# Nanobody design against ribosomal silencing factor RsfS

Target, RsfS from Clostridia: MQEKELALQATQILYDHRAQDILGLRVAHLTVVTDYLVIASGTNALHVRALQEYLEEELEKKGVVRRRVEGEASGRWVVLDYGSVIVHLFHPEERAYYRLERLWDDGQNRLELPFNEDELVRERV

Starting nanobody, numbered sequentially along the chain: QVQLVESGGGSVQAGGSLRLSCAASGVTFSISVLGWFRQAPGKQREFVAAINLRSGNTYYADSVKGRFTITRDNAKNTMYLQMDSLKPEDTAVYYCNALTPLTIPPEGAYWGQGTQVTVSS

Co-folded model of the target and the binder:
Amino acid sequence: MQEKELALQATQILYDHRAQDILGLRVAHLTVVTDYLVIASGTNALHVRALQEYLEEELEKKGVVRRRVEGEASGRWVVLDYGSVIVHLFHPEERAYYRLERLWDDGQNRLELPFNEDELVRERV
Amino acid sequence: QVQLVESGGGSVQAGGSLRLSCAASGVTFSISVLGWFRQAPGKQREFVAAINLRSGNTYYADSVKGRFTITRDNAKNTMYLQMDSLKPEDTAVYYCNALTPLTIPPEGAYWGQGTQVTVSS
């Protein structure tokens, strides 16, 4: 799977499981460590852990296995290393406090995301 | 291992200037960002400024934008924070740190020991 496609599939999986504030970033010009960042929030610590599990399970079905996970077992900030893509899952308080995306978002490197939030809005009565 | 050493703190009157330095040594190839955080007594550590080592892009907290300038001297492996128009609310211990895309502050980041900045009204 190409690196950009992996990043976009990660964003889609997170969206399907109700992650909030989903962001994809091209970062090869900013670091030697990886090509893409995916950043998202859960609504609470349990949701962050569930997002991690959903992401790992869905990517494994596609033949993509996580190299390692870093961060707190508490579910407040989890980092999943897929090599060319690194995923950051946040509790909303940790994300608001650290504002990670400002360190990697240069205003010109956001991915166009593959999902339609307008469909979800129309289905709500 | 990365070691970070801050210097240049001190006491100044409001409206004054200081220049902080952060010297990095050790294994630095994967480090992507050098940054400054500060912590006032009784408050949480807060982001101040950062610089990306590949692009040279800089980032500032809103509270310091226009007054503080971050730069890097790659030959000396040193980062600088020029602090102008200092205010009493800038009084804090200033810490430099080093980050990768895998790093989770505060646990996964490399931190220096801190340098005290005191701004008198």
């Amino acid at each position: 799977m190409q690196e950009k496609e992996l990043a976009l599939q990660a964003t889609q999986i997170l969206y399907d499981h109700r992650a909030q504030d989903i962001l994809g970033l091209r970062v090869a010009h900013l670091t030697v460590v990886t090509d893409y960042l995916v950043i998202a929030s859960g609504t609470n610590a349990l949701h962050v852990r569930a997002l991690q599990e959903y992401l790992e399970e869905e990517l494994e079905k596609k033949g993509v296995v996580r190299r390692r996970v870093e961060g707190e077992a508490s579910g407040r900030w989890v980092v999943l290393d897929y090599g060319s893509v690194i995923v950051h899952l946040f509790h909303p308080e940790e994300r608001a406090y650290y504002r990670l995306e400002r360190l990697w978002d240069d205003g010109q490197n956001r991915l166009e995301l593959p999902f339609n939030e307008d469909e979800l809005v129309r289905e709500r009565v | 291992q990365v070691q970070l050493v801050e210097s240049g703190g001190g006491s100044v009157q409001a409206g004054g200037s200081l220049r902080l330095s952060c010297a990095a040594s050790g294994v630095t190839f994967s480090i992507s960002v050098l940054g400054w955080f500060r912590q006032a007594p009784g408050k949480q550590r807060e982001f101040v400024a950062a610089i990306n080592l590949r692009s040279g892009n800089t980032y500032y907290a809103d509270s310091v934008k226009g007054r503080f300038t971050i730069t890097r001297d790659n030959a000396k492996n040193t980062m600088y924070l020029q602090m102008d128009s200092l205010k009493p609310e800038d009084t804090a211990v200033y810490y430099c740190n080093a980050l990768t895309p895998l790093t989770i502050p505060p646990e996964g980041a490399y931190w220096g020991q801190g340098t005290q900045v005191t701004v008198s009204s």

All structures and outcomes here were computed, so every statement about binding is a prediction rather than a measurement.

## CDR2 and the middle of CDR3

Round 1 made the swap Ser55→Gly in the nanobody's CDR2 and ranked about level with the starting design. Serine had only grazed target Leu30, and glycine grazed His29 and Leu30, suggesting that the hydroxyl contributed little. The starting design remained the parent sequence.

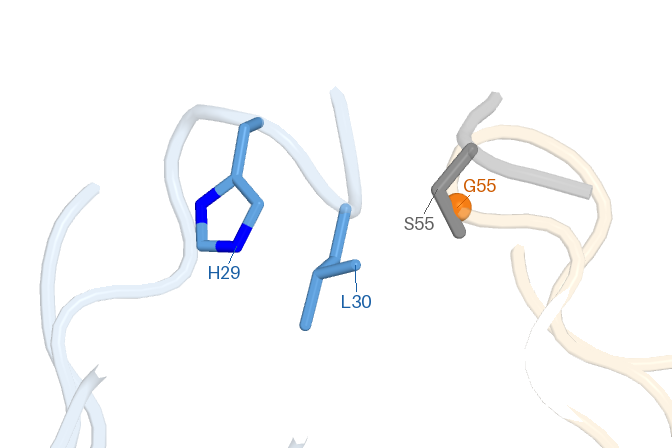
Ser55→Gly beside target His29 and Leu30, with the old side chain gray, the new one orange and target residues blue. Each close-up shows one of several predicted models, with close polar atoms joined by dashes; the description keeps to bonds found in a majority of the models.

Round 2 combined Pro101→Trp/Ile104→Phe/Pro105→Met/Pro106→Met in CDR3 and ranked far worse, with no reliable pose. Binder Pro101 had nestled against target Thr31, Val33, Thr34 and Trp104, its backbone hydrogen-bonded to His88. Binder Ile104 had covered target Glu70, Trp77 and Val79, while the next two prolines met Trp77 and Tyr98. Adding bulk and removing prolines may have disrupted the loop's shape, but no single swap could be blamed.

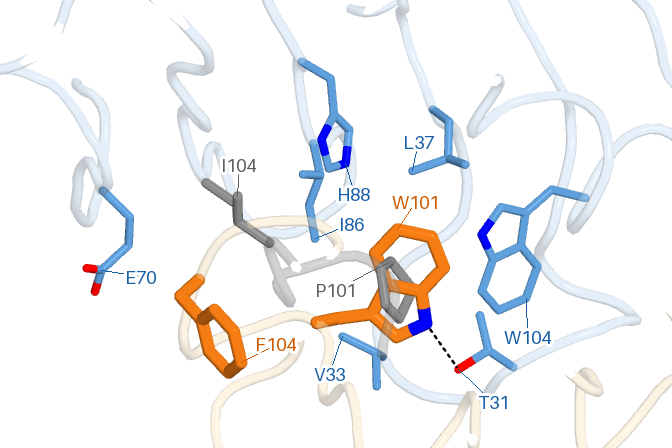
Pro101→Trp/Ile104→Phe with target Thr31, Val33, Leu37, Glu70, Ile86, His88 and Trp104.

In round 3, Tyr59→Asp in CDR2 was predicted to impair binding. The tyrosine had rested on target Arg102 and Leu103. Aspartate formed a salt bridge to Arg102 but lost Leu103, so the charge pair apparently did not make up for the ring's packing.

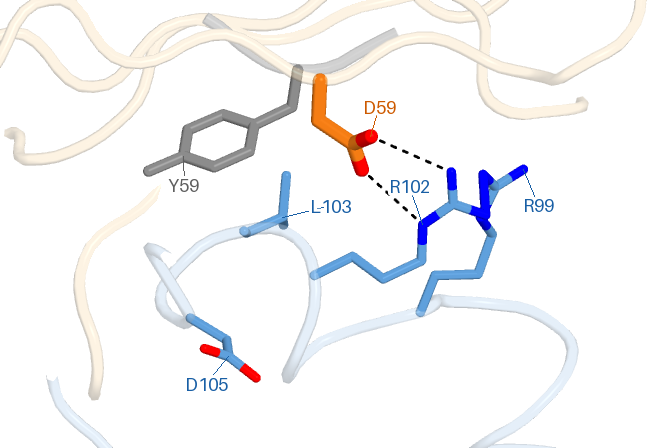
Tyr59→Asp near target Arg99, Arg102, Leu103 and Asp105.

Tyr59→Arg/Ile104→Leu, in round 4, ranked lower than the parent sequence. The arginine hydrogen-bonded to the backbone of target Tyr97 and Tyr98 and kept Leu103, but left Arg102 and lay close to the like-charged Arg99. Leucine retained the isoleucine's partners. Repulsion was a plausible cost, although the swaps were not separated.

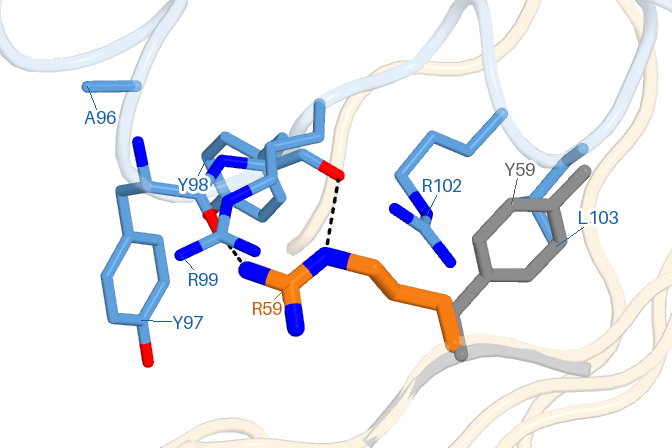
Tyr59→Arg near target Tyr97, Tyr98, Arg99, Arg102 and Leu103, with the old binder laid onto the new pose.

## The flanks of CDR3 and CDR1

Round 5 introduced Glu107→Ile/Gly108→Thr in CDR3, which ranked far better and became the parent sequence. Neither old residue had held a steady contact, and the new ones only brushed target Gly71 and Glu70, respectively. Elsewhere, framework Phe37 gained packing on target Tyr98, and CDR2 Arg54 gained hydrogen bonds to the backbone of target Ala28 and Thr31. Removing an acid near target Glu70, or replacing a flexible glycine, may have helped the nanobody settle.

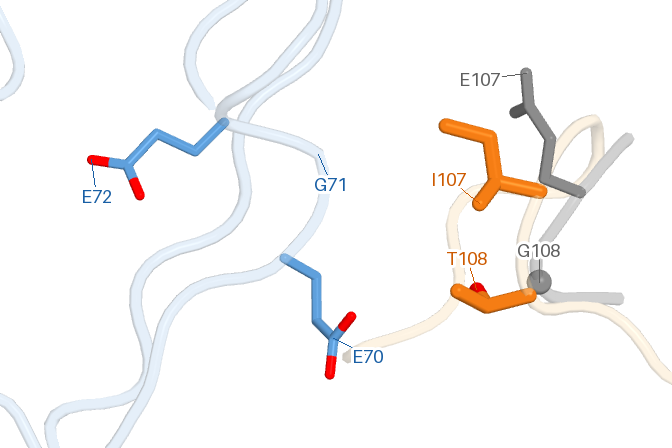
Glu107→Ile/Gly108→Thr beside target Glu70, Gly71 and Glu72.

With Ser32→Asp/Leu99→His in round 6, the design ranked far lower and had no dependable pose. Ser32 in CDR1 had hydrogen-bonded to target Thr31 and packed against it and Trp104, whereas Leu99 in CDR3 had scarcely reached target Leu103. Burying a charge beside the tryptophan could have been costly, though the histidine may also have mattered.

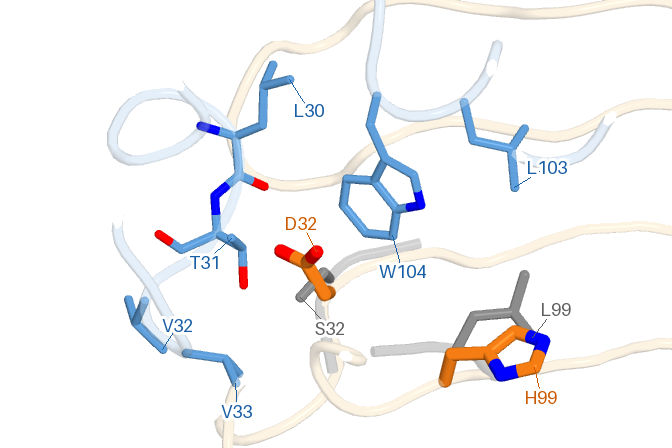
Ser32→Asp/Leu99→His laid onto the earlier design's pose, with target Thr31, Leu103 and Trp104.

Round 7 tried Ser32→Trp/Tyr59→Leu/Leu102→Tyr/Thr108→His and ranked far worse, yielding no trustworthy complex. The swaps replaced the binder's serine at target Thr31, its ring on Arg102 and Leu103, its leucine on Val33, Asp81 and Ile86, and its threonine near Glu70. Tryptophan may have crowded the serine's site, but the cause could not be isolated.

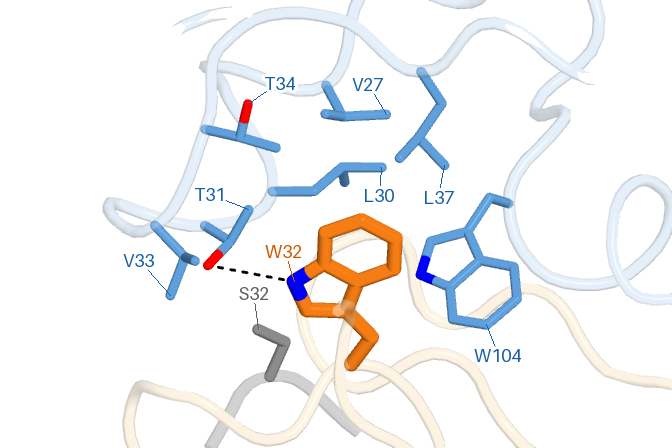
Ser32→Trp among target Leu30, Thr31, Val33, Thr34 and Trp104.

Leu99→Arg alone, in round 8, was predicted to improve binding and was carried forward. Like leucine, arginine made only glancing contact with target Leu103. Binder Leu102 gained packing on target Val79, and binder Pro105 on Tyr98, while binder Ser32 and Pro106 lost some packing. These shifts did not clearly explain the gain.

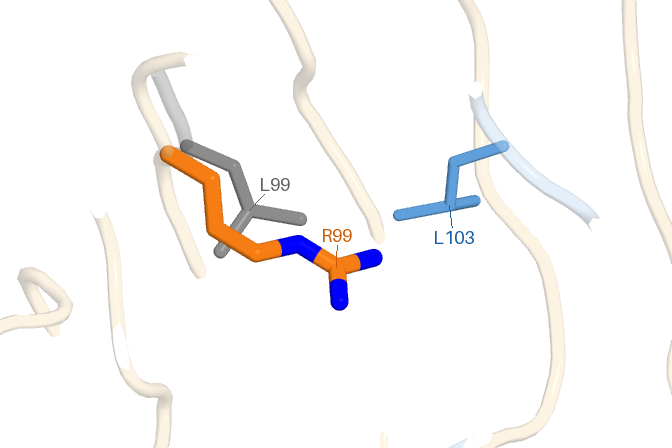
Leu99→Arg beside target Leu103.

## CDR3 against the target's strands

Round 9, Ser30→Glu/Tyr59→Pro/Leu102→Ile/Thr103→Asn, ranked far below the parent sequence. Glutamate packed more closely on target Val33, and proline kept Arg102 and Leu103 but lost the tyrosine's hydrogen bond to the Leu103 backbone. Isoleucine gave up target Asp81, and asparagine lost a faint contact with His88. Binder Arg54 also lost its hydrogen bonds to the target backbone, so the damage may have been spread widely.

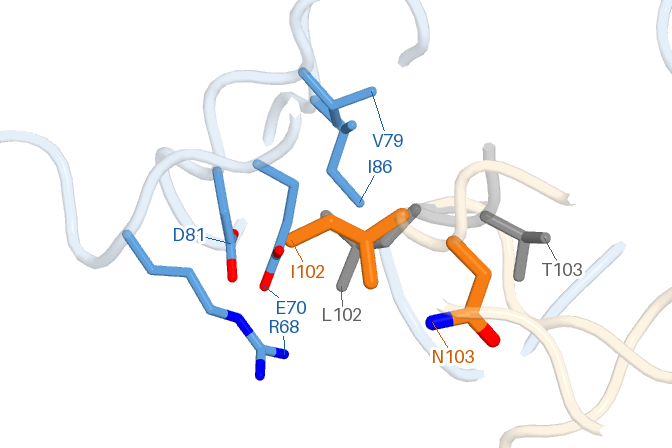
Leu102→Ile/Thr103→Asn with target Arg68, Glu70, Val79, Asp81 and Ile86.

The single swap Leu102→Ala in round 10 ranked far worse, and the pose became uncertain. Leucine had lain across target Val79, Asp81 and Ile86. A methyl group could cover little of that surface, which suggested that this parent sequence relied on the leucine's packing.

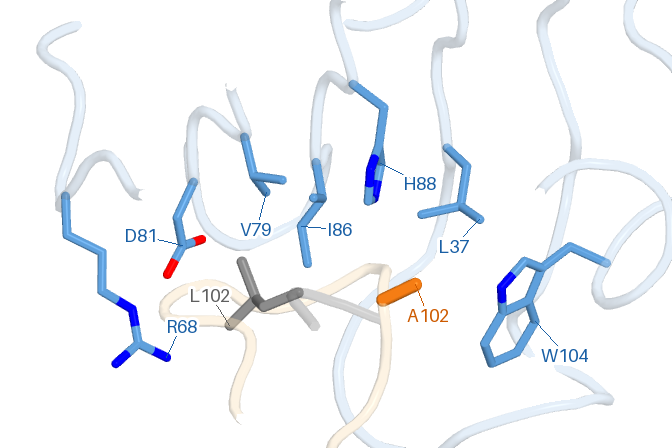
Leu102→Ala laid onto the earlier design's pose, near target Val79, Asp81 and Ile86.

In round 11, Phe29→Trp/Asn57→Arg/Leu102→Phe/Ile104→Val ranked far lower. Tryptophan added target Val33 to the old contact with Val32, and arginine packed on Asp106, which asparagine had only skimmed. Phenylalanine kept the leucine's partners and spread onto target Arg68, Val69 and Glu70, while valine lost Glu70. Broader contact did not bring a better rank, and the contacts pointed to no clear culprit.

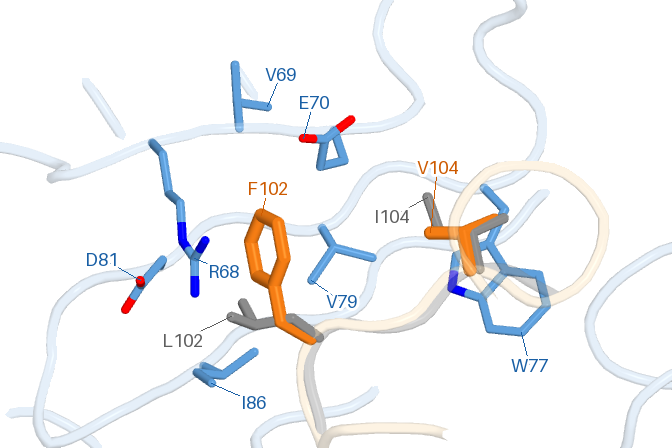
Leu102→Phe/Ile104→Val against target Arg68, Val69, Glu70, Trp77, Val79, Asp81 and Ile86.

Round 12 tested Ile107→Tyr, which was predicted to impair binding. Isoleucine's light touch on target Gly71 gave way to no steady contact. Binder Leu102 and Pro105 also lost target Val79 and Tyr98, respectively, hinting that this position acted through the placement of the loop.

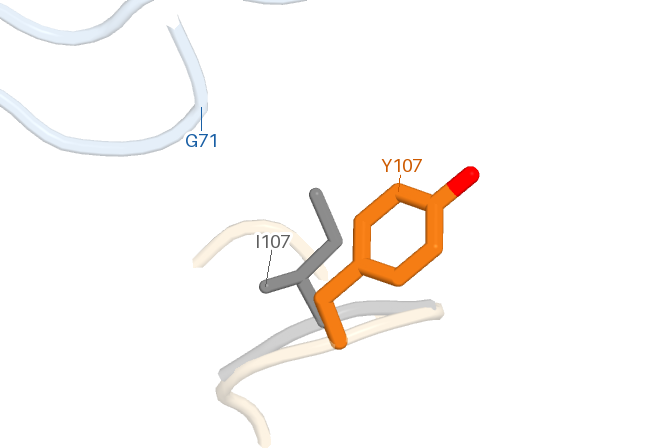
Ile107→Tyr near target Gly71.

For Ala50→Trp/Ile104→Pro in round 13, the rank fell far below that of the parent sequence. The CDR2 alanine had only just reached target Leu103, whereas tryptophan pressed against Trp77, Tyr98, Leu100 and Leu103. Proline kept target Trp77 and Val79 but lost Glu70. Binder Phe47 lost target Leu103 and binder Arg54 lost its hydrogen bonds, perhaps because the large ring displaced the nanobody or the proline bent CDR3.

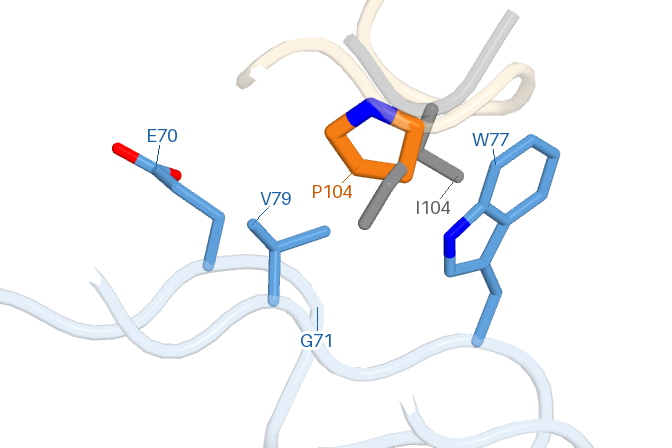
Ile104→Pro with target Glu70, Gly71, Trp77 and Val79.

## CDR1, CDR3 and the target's helical patch

Phe29→Leu in CDR1 left the rank essentially unchanged in round 14 and was not kept. Packing on target Val32 dwindled to a graze, so that contact appeared to matter little.

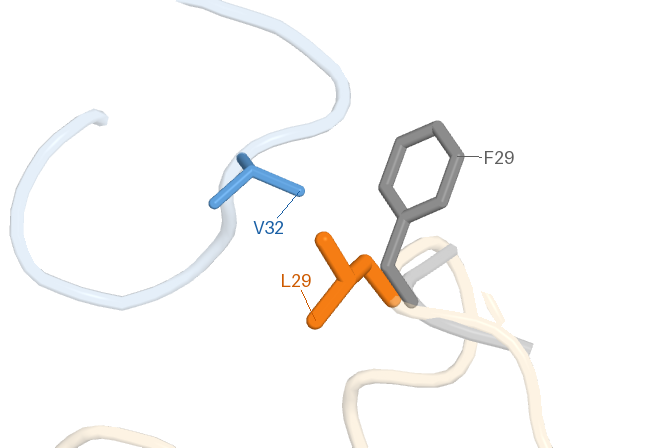
Phe29→Leu beside target Val32.

Round 15 brought together Val33→Ile/Ser55→Gly/Leu102→Ala/Pro106→Glu, ranked higher, and supplied the new parent sequence. The longer isoleucine in CDR1 kept target Trp104 and added Leu103, while glycine, like serine, grazed Leu30. Alanine retained only target Ile86, and glutamate loosened the proline's contact with Tyr98. Target Tyr97 traded its contacts with framework Gln44 and Arg45 for packing and a backbone hydrogen bond with Phe47.

Because Leu102→Ala alone had ranked far worse, its effect evidently depended on the accompanying swaps. The added hydrophobic contact from binder Ile33 may have compensated, but no variant isolated it.

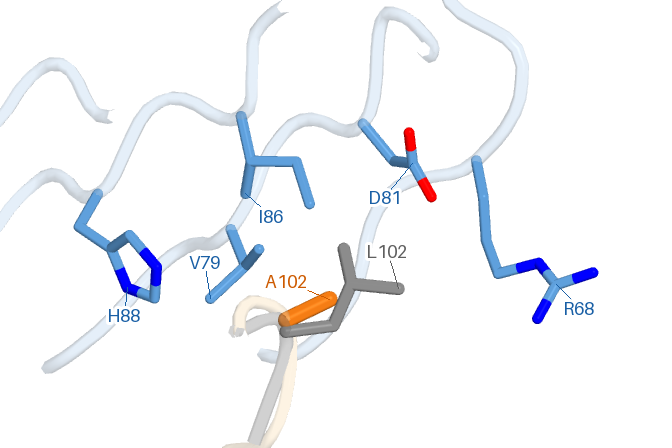
Leu102→Ala with target Arg68, Val79, Asp81, Ile86 and His88.

In round 16, Ala102→Gly/Thr103→Ile ranked far worse. Glycine lost the packing on target Ile86 and instead made a backbone hydrogen bond to Arg68. Isoleucine skimmed target Arg68 and Glu70 as well as the threonine's neighbors, Trp77 and His88, without packing firmly. Losing the methyl group and loosening the loop may both have hurt.

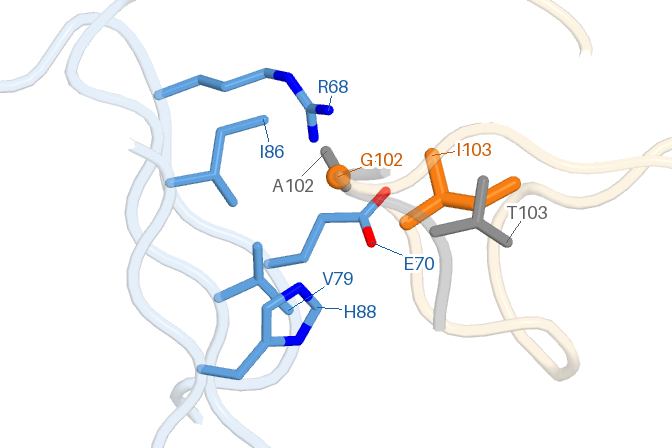
Ala102→Gly/Thr103→Ile near target Arg68, Glu70, Val79, Ile86 and His88.

Round 17 made Tyr59→Arg on its own, which ranked far lower and gave no convincing pose. The tyrosine had by then spanned target Tyr98, Arg99, Arg102 and Leu103. Replacing its ring with a positive charge among the target's arginines probably combined lost packing with repulsion, consistent with round 4.

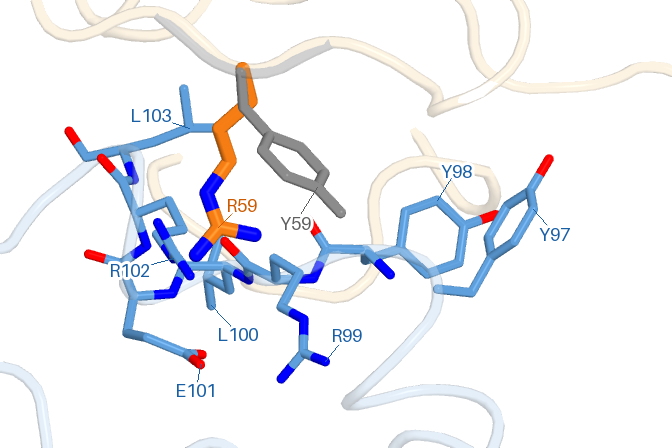
Tyr59→Arg laid onto the earlier design's pose, near target Tyr98, Arg99, Arg102 and Leu103.

## What the predictions favor

The best design came from round 15. It carried Val33→Ile/Ser55→Gly/Leu99→Arg/Leu102→Ala/Pro106→Glu/Glu107→Ile/Gly108→Thr, ranked far better than the start, and had a confidently predicted interface.

Its sequence: QVQLVESGGGSVQAGGSLRLSCAASGVTFSISILGWFRQAPGKQREFVAAINLRGGNTYYADSVKGRFTITRDNAKNTMYLQMDSLKPEDTAVYYCNARTPATIPEITAYWGQGTQVTVSS

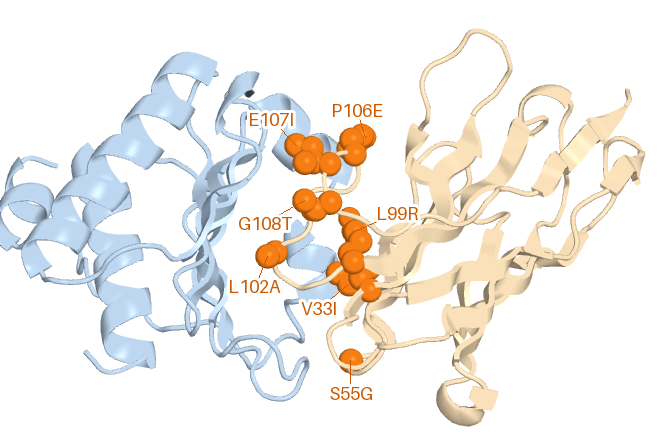
The whole final complex, with the target pale blue, the binder pale orange and side chains that differ from the start as orange spheres.

On the target's helical patch, the predictions favor aromatic and hydrophobic packing: binder Tyr59 across Tyr98, Arg99, Arg102 and Leu103, binder Phe37 and Phe47 on Tyr98 and Tyr97, and binder Ile33 on Leu103 and Trp104. Every variant that replaced Tyr59 ranked lower, even one that gained a salt bridge. Around this patch, binder Asn52 and Asn57 hydrogen-bonded to the target backbone, and the small, polar Ser32 to target Thr31.

Along the target's strands and neighboring loop, the predictions favor compact nonpolar residues in CDR3: Pro101 by target Thr31, Val33 and Trp104, Ile104 on Glu70, Trp77 and Val79, and Pro105 on Trp77 and Tyr98. Binder position 102 was best served by an aliphatic contact with target Ile86, with alanine sufficient only alongside other swaps. Binder Arg99 and the Ile107/Thr108 pair were favored despite little direct contact, while positions 29 and 55 tolerated smaller residues.

The predictions argue against either charge at binder position 59, tyrosine at 107, and shrinking Leu102 in isolation. On the weaker evidence of combined swaps, they also disfavor charge or bulk at 32, glycine at 102, and large rings at 50, 101, 102 and 104.